# Designing a minibinder for a putative inner membrane protein

The target is a putative inner membrane protein from *Buttiauxella noackiae*, or possibly one domain of it.

Target sequence: MRFQSDVKHAIKVIGNEIVKSQDSFLVIKKNGQSIDLIQDNQVAFLKKGMITLHRVDDGMLTNYIKAPAIIGLGHVCDSNLNHFIQCETECSMWVVDTKVMFDIFSEKDLWKNAFFIIRKYLYLFLT

Starting binder: DPVLRFERALLRFARLALENIKRLGKKRATLPAVDFRGYRFRTDVYFDDDGRGHIEEVREKLN

Predicted complex (target, then binder):
Amino acid sequence: MRFQSDVKHAIKVIGNEIVKSQDSFLVIKKNGQSIDLIQDNQVAFLKKGMITLHRVDDGMLTNYIKAPAIIGLGHVCDSNLNHFIQCETECSMWVVDTKVMFDIFSEKDLWKNAFFIIRKYLYLFLT
Amino acid sequence: DPVLRFERALLRFARLALENIKRLGKKRATLPAVDFRGYRFRTDVYFDDDGRGHIEEVREKLN
């Protein structure tokens, strides 16, 4: 499907920009640890590992996400505030503040690529 | 209605993009056309020559 190819490309381009950013930093999480990107207003490039998304309301597992992936970006549309993230393996990720990510999107003309990623999450959540 | 929920999320994203390009002095953000449940959405985000921000979204039903 064309959107899957566009999502893969978007992850690669945006992931590279996150890794290159002077304001990003590497985080290692162990199996079973939660990721608190939403409270800290952060986005991450998941480079290794697998995570799950869980609804805050009932803890129900809704999705598995394998690296490589951009995580935390969905909260900007207010849809991701109802989910928390848990590591299902050891995970490595590059973390950046959401505002820095938005500067990158504007400066590098990546809002199109960001939308492909957000659209993927909207499809997962609109059920 | 899932179509209305999708459209609201798209407009929130467009508003976010508009706010952020304003802060950096950019005139336009490119947003791709998208299809959702039988509708196509086209969205333009830009500032006019007077510095006013615009979000122009068109929803059309697909055959």

All structures and effects described here come from computer predictions, not from measurement.

## 1. Positions 5, 23, 26 and 36

What do Arg5→Met, Arg23→Phe, Lys26→Phe and Phe36→Asp do to the starting binder? Arg5 rests on target Leu126, Arg23 forms a salt bridge with target Asp103, Lys26 grazes target Ser106 and Glu107, and Phe36 lies against target Tyr123 and Leu126.

Predicted affinity falls, and the starting design remains the incumbent. The candidate has no reliable pose, though losing a salt bridge and putting a charge against nonpolar groups are plausible costs.

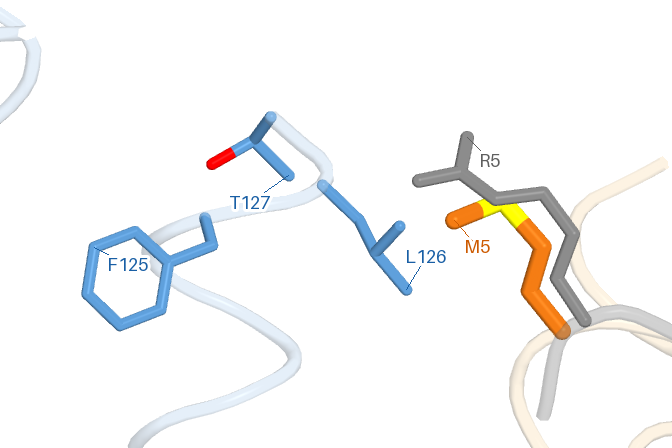
Arg5→Met near target Phe125, Leu126 and Thr127, with the old side chain gray, the new one orange and target residues blue. These views use one predicted model apiece and draw its polar contacts as dashes; the text counts only contacts that most of the models share.

## 2. Positions 24, 34 and 43

How does the binder respond to Leu24→Lys, Val34→Ala and Thr43→Ile? Leu24, on the first helix, meets target Asp103, Ser106 and Glu107. Val34, on the first strand, touches target Phe115 and Arg119, while Thr43 has no lasting contact.

Predicted affinity rises sharply, and all three changes enter the incumbent. Lys24 adds a salt bridge to target Glu107, Ala34 keeps only target Phe115, and Ile43 makes no stable contact. Binder Arg12 also gains a hydrogen bond to the backbone of target Val76. Lysine probably suits its acidic surroundings, but the changes share the credit.

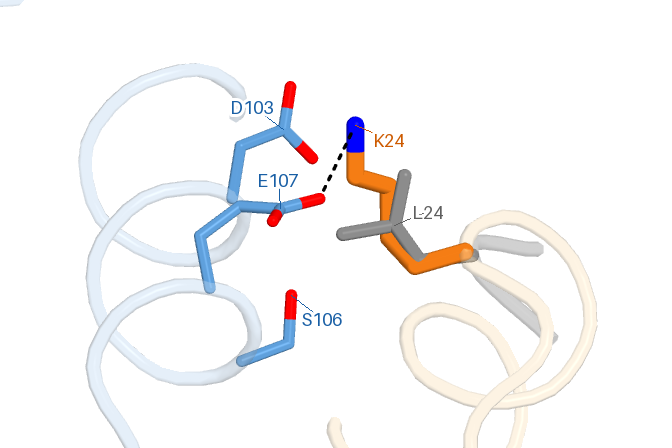
Leu24→Lys with target Asp103, Ser106 and Glu107.

## 3. Positions 10, 28 and 33

What follows from Leu10→Phe, Arg28→Glu and Ala33→Met? Leu10 sits on target Phe115, Arg28 brushes target Trp111, and Ala33's backbone hydrogen-bonds to target Arg119.

The combination is expected to reduce affinity greatly. Phe10 and Met33 retain those contacts, Glu28 has no steady partner, and binder Phe13 trades target Phe102 for Ala114. These modest shifts do not explain so large a loss.

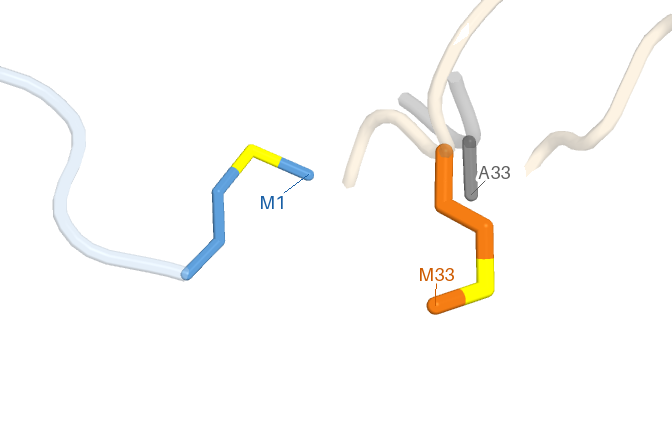
Ala33→Met, drawn with target Met1.

## 4. Positions 16, 20, 23 and 31

Where do Leu16→Arg, Asn20→Gln, Arg23→Ile and Leu31→Met lead? Leu16 touches target Val76 and Phe102. Asn20 lies against target Phe102 and Trp111 and hydrogen-bonds to Asp103 and Ser106. Arg23 pairs with target Asp103, and Leu31 covers target Trp111 and Phe115.

Predicted affinity drops steeply. Each position gives up a target partner: Arg16 loses Val76, Gln20 the Ser106 bond, Ile23 the Asp103 bridge and Met31 its contact with Trp111. The losses probably add up.

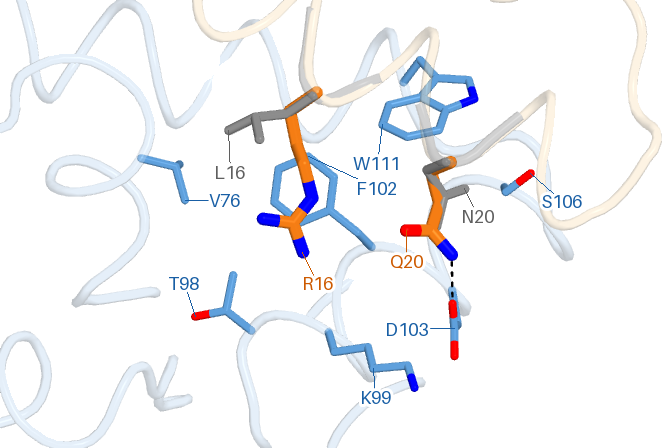
Asn20→Gln and Leu16→Arg with target Val76, Phe102, Asp103, Ser106 and Trp111.

## 5. Position 31

What does Leu31→Lys do alone? This loop leucine rests on the rings of target Trp111 and Phe115.

A large fall in affinity is predicted, and the pose becomes uncertain. Burying a charged group against this hydrophobic patch is probably costly.

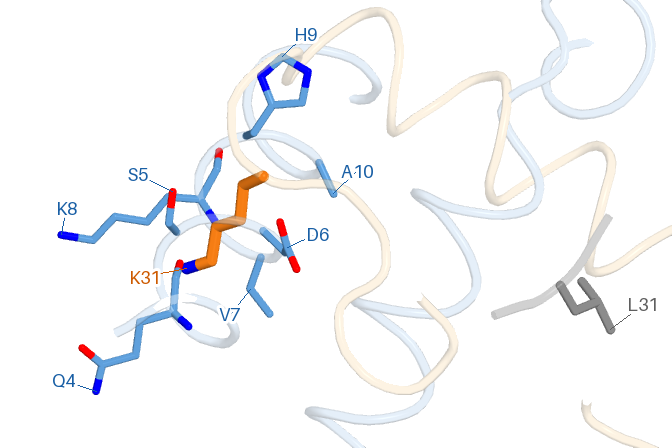
Leu31→Lys laid onto the incumbent's pose, with target Gln4 through Ala10.

## 6. Positions 6, 23 and 29

How do Phe6→Tyr, Arg23→Ile and Ala29→Trp fare? Phe6 nestles among target Arg119, Leu122, Tyr123 and Leu126. Arg23 bridges to target Asp103, near the like-charged Lys99, and Ala29 touches target Trp111.

They are expected to reduce affinity. Tyr6 keeps only the two leucines, Ile23 loses steady contact, and Trp29 merely skims target Asp109. Binder Asn20 also loses its side-chain hydrogen bonds. The larger rings may fit poorly, although the missing salt bridge could matter as much.

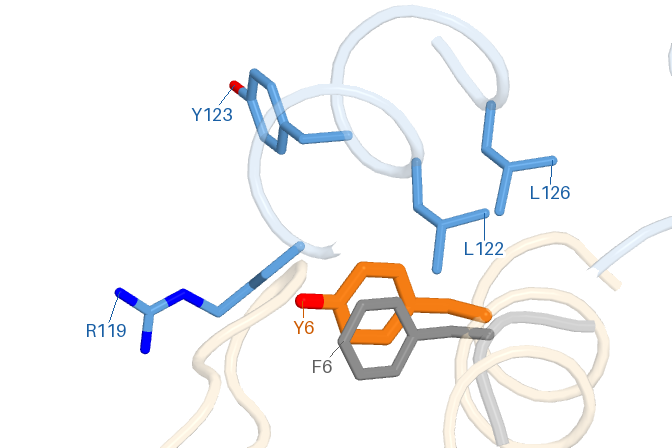
Phe6→Tyr with target Arg119, Leu122, Tyr123 and Leu126.

## 7. Position 13

What is the effect of Phe13→Leu? From the middle of the first helix, Phe13 reaches target Cys77, Phe102, Trp111, Phe115 and Ile118.

Predicted affinity falls a long way. Leu13 no longer reaches target Phe102 or Trp111, and binder Ile21 loses Trp111 too. Leucine is hydrophobic but seems too small for this aromatic pocket.

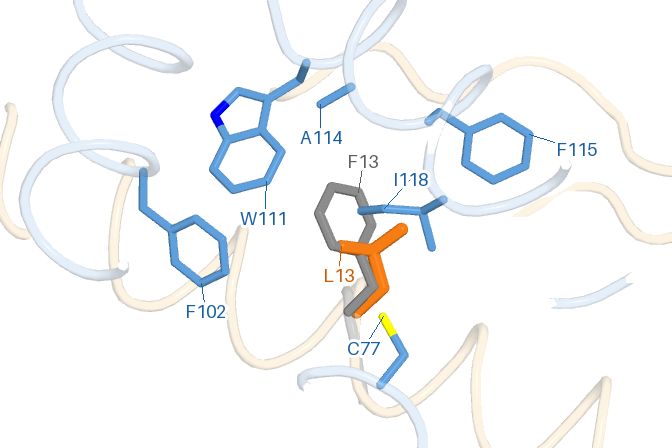
Phe13→Leu with target Cys77, Phe102, Trp111, Ala114, Phe115 and Ile118.

## 8. Positions 12, 13, 24 and 33

What comes of Arg12→Gln, Phe13→Tyr, Lys24→Ser and Ala33→Leu? Arg12 bonds to target Val76's backbone, Phe13 fills the pocket, Lys24 pairs with target Glu107, and Ala33's backbone bonds to target Arg119.

Expected affinity is much lower, and no dependable pose emerges. A buried hydroxyl at 13 and the missing charge at 24 are both suspects, but neither is isolated.

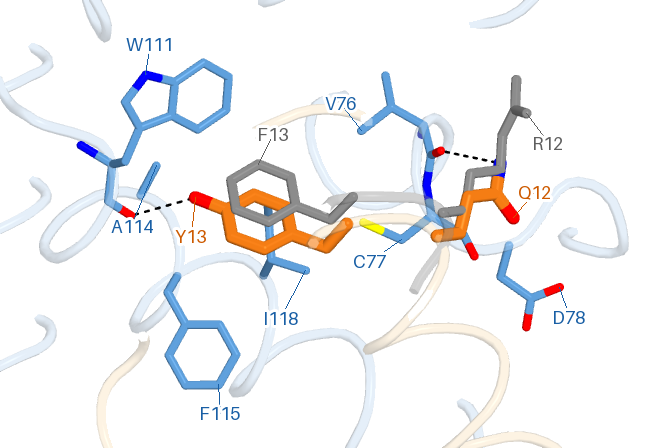
Phe13→Tyr and Arg12→Gln with target Val76, Cys77, Asp78, Trp111, Phe115 and Ile118.

## 9. Positions 8, 16, 26 and 28

Which way do Arg8→Met, Leu16→Val, Lys26→Gln and Arg28→Asn move the design? Arg8 has no steady partner, Leu16 meets target Val76 and Phe102, Lys26 touches target Ser106, and Arg28 grazes target Trp111.

Predicted affinity declines. Val16 adds target Trp111 and Gln26 bonds to target Ser106's backbone, but binder Arg5, Ala9 and Arg12 lose their links to target Asp78, Cys77 and Val76, respectively. Loosening that edge may outweigh the gains.

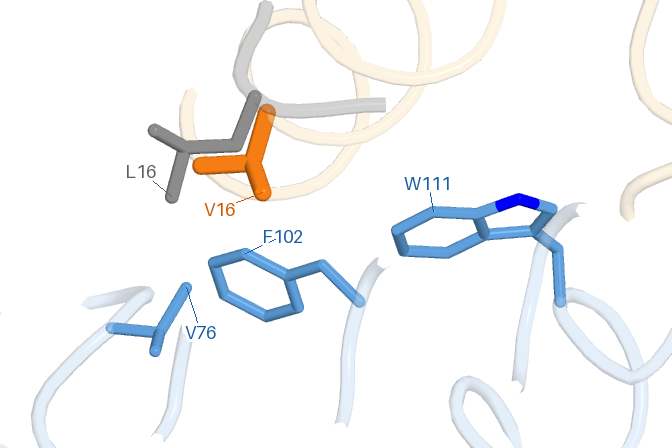
Leu16→Val with target Val76, Phe102 and Trp111.

## 10. Positions 34, 36 and 37

What happens with Ala34→Val, Phe36→Tyr and Arg37→Tyr? Ala34 rests on target Phe115 and Phe36 on target Tyr123, while Arg37 brushes target Leu126 and Thr127.

The set is expected to reduce affinity substantially. Yet Val34 adds target Arg119, Tyr36 hydrogen-bonds to target Leu126's backbone, and Tyr37 lies against target Thr127. The contacts leave the loss unexplained.

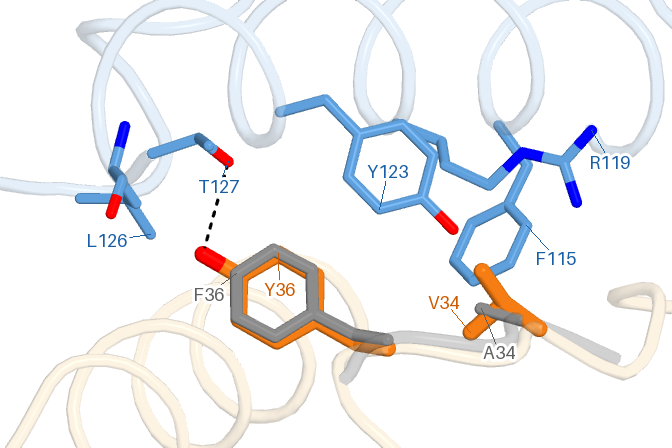
Phe36→Tyr and Ala34→Val with target Phe115, Arg119, Tyr123, Leu126 and Thr127.

## 11. Position 34

What does Ala34→Val do by itself? Alanine's methyl group touches only target Phe115.

Predicted affinity falls, though valine also reaches target Arg119. Its branched side chain may crowd the site, which suggests that the reverse change helped candidate 2.

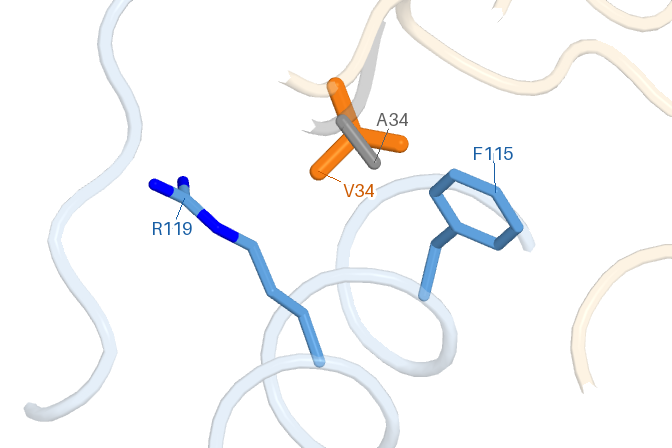
Ala34→Val with target Phe115 and Arg119.

## 12. Positions 9, 26 and 35

How about Ala9→Leu, Lys26→Thr and Asp35→Phe? Ala9 sits against target Cys77 and Leu122, Lys26 touches target Ser106, and Asp35 forms a backbone hydrogen bond with target Tyr123.

Affinity is predicted to fall markedly. Leu9 adds target Asp78 and Leu126, but Thr26 only skims its partner, Phe35 loses the bond, and binder Phe13 slips off target Phe102. Bulk at 9 may prop the helix away from the pocket.

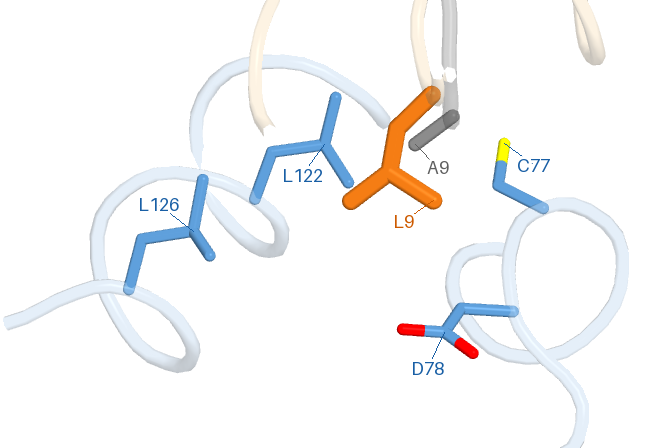
Ala9→Leu with target Cys77, Asp78, Leu122 and Leu126.

## 13. Positions 6, 13 and 33

What results from Phe6→His, Phe13→Arg and Ala33→Met? Phe6 lies in the patch around target Leu122, Phe13 occupies the aromatic pocket, and Ala33's backbone bonds to target Arg119.

Predicted affinity plunges, and the binder cannot be placed with confidence. Polar groups at two hydrophobic anchors are a likely cause.

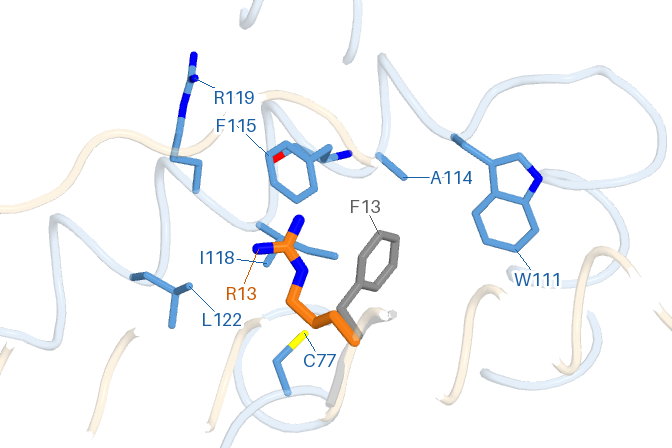
Phe13→Arg laid onto the incumbent's pose, with target Cys77, Trp111, Phe115, Ile118 and Leu122.

## 14. Position 20

What does Asn20→Ser bring? Asn20 touches target Phe102 and Trp111 while hydrogen-bonding to target Asp103 and Ser106.

It is expected to enhance affinity greatly, and this candidate becomes the incumbent. Ser20 gives up Trp111 but keeps both bonds and adds others to the backbone of target Phe102 and Asp103. A short polar side chain probably lets the helices sit closer.

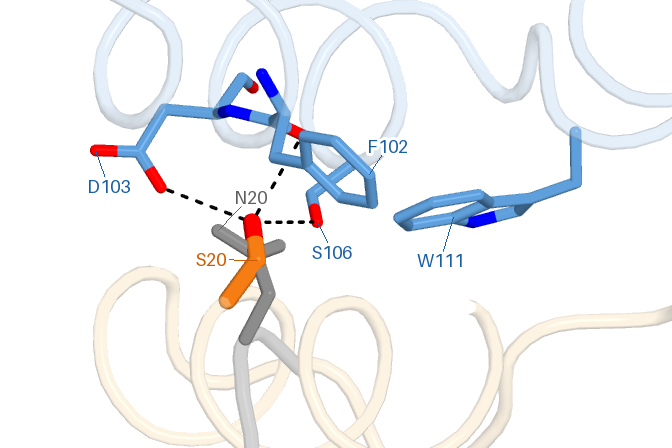
Asn20→Ser with target Phe102, Asp103, Ser106 and Trp111.

## 15. Positions 2, 31, 33 and 57

How do Pro2→Phe, Leu31→Ile, Ala33→Pro and Glu57→Val compare? Pro2 grazes target Leu126, Leu31 now rests on target Trp111, Ala33 brushes target Phe115 and Arg119, and Glu57 has no steady partner.

Predicted affinity rises, and all four are carried forward. Phe2 covers target Leu126 and Thr127, and Ile31 shifts to target Phe115, joined by binder Ile43. Pro33 and Val57 add no contacts. Broader hydrophobic coverage may explain the shared gain.

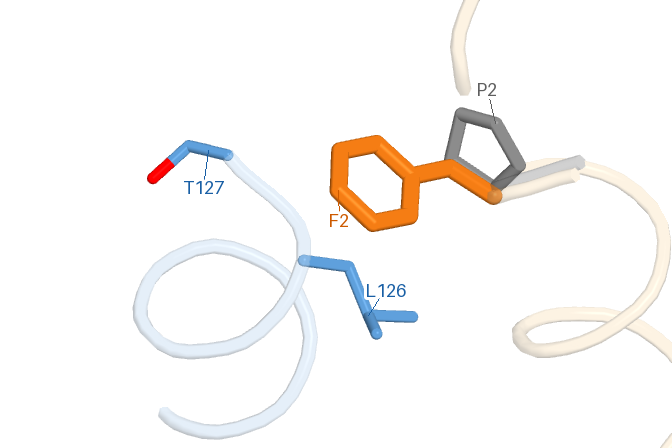
Pro2→Phe with target Leu126 and Thr127.

## 16. Position 13

What does Phe13→Leu do in this incumbent? Phe13 still touches target Cys77, Phe102, Trp111, Phe115 and Ile118.

The change is expected to reduce affinity, though less severely than before. Leu13 keeps target Phe102 this time, but both it and binder Ile21 again lose target Trp111, suggesting that the ring's reach matters.

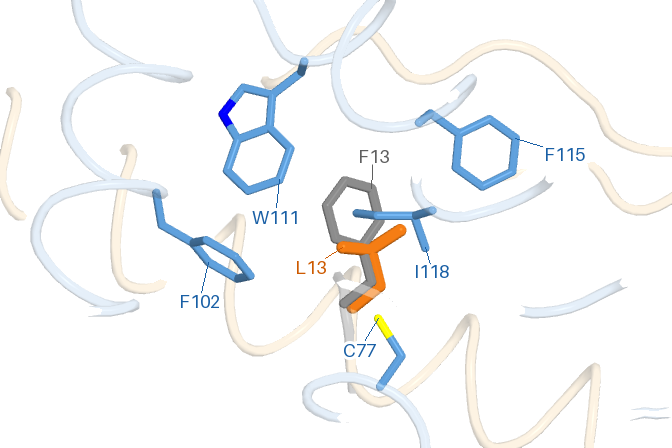
Phe13→Leu with target Cys77, Phe102, Trp111, Phe115 and Ile118.

## What the target wants

Candidate 15 is the best overall, with a confidently modelled interface and predicted affinity far above the starting design's. It carries Pro2→Phe, Asn20→Ser, Leu24→Lys, Leu31→Ile, Ala33→Pro, Val34→Ala, Thr43→Ile and Glu57→Val.

Final binder: DFVLRFERALLRFARLALESIKRKGKKRATIPPADFRGYRFRIDVYFDDDGRGHIEVVREKLN

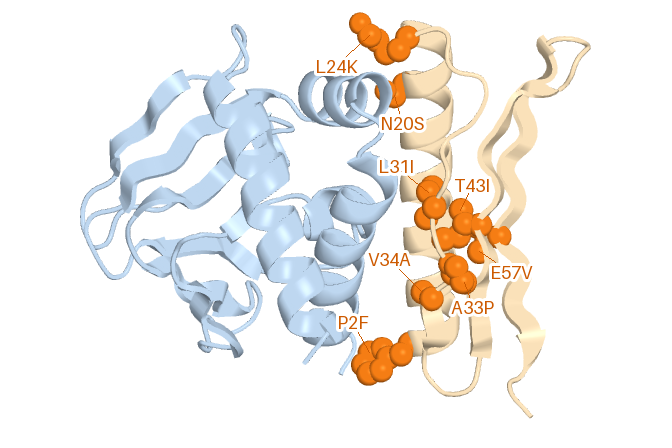
The final complex, with the target pale blue, the binder pale orange and side chains that differ from the start as orange spheres.

The predictions favor a hydrophobic center with polar edges. Binder Phe13 fills the pocket beside target Trp111, while Leu10, Ile31 and Ile43 cover target Phe115. Binder Phe2, Phe6 and Phe36 gather around target Leu126.

Single changes support phenylalanine at binder position 13, a small hydrogen-bonding serine at 20, a nonpolar side chain at 31 and alanine at 34. Evidence from grouped changes is less certain, but favors a small residue at 9 and positive charges at 23 and 24, facing target Asp103 and Glu107.

The predictions argue against charge on the hydrophobic patches, a smaller side chain at 13, and added bulk in close-fitting sites, even when that bulk makes more contacts.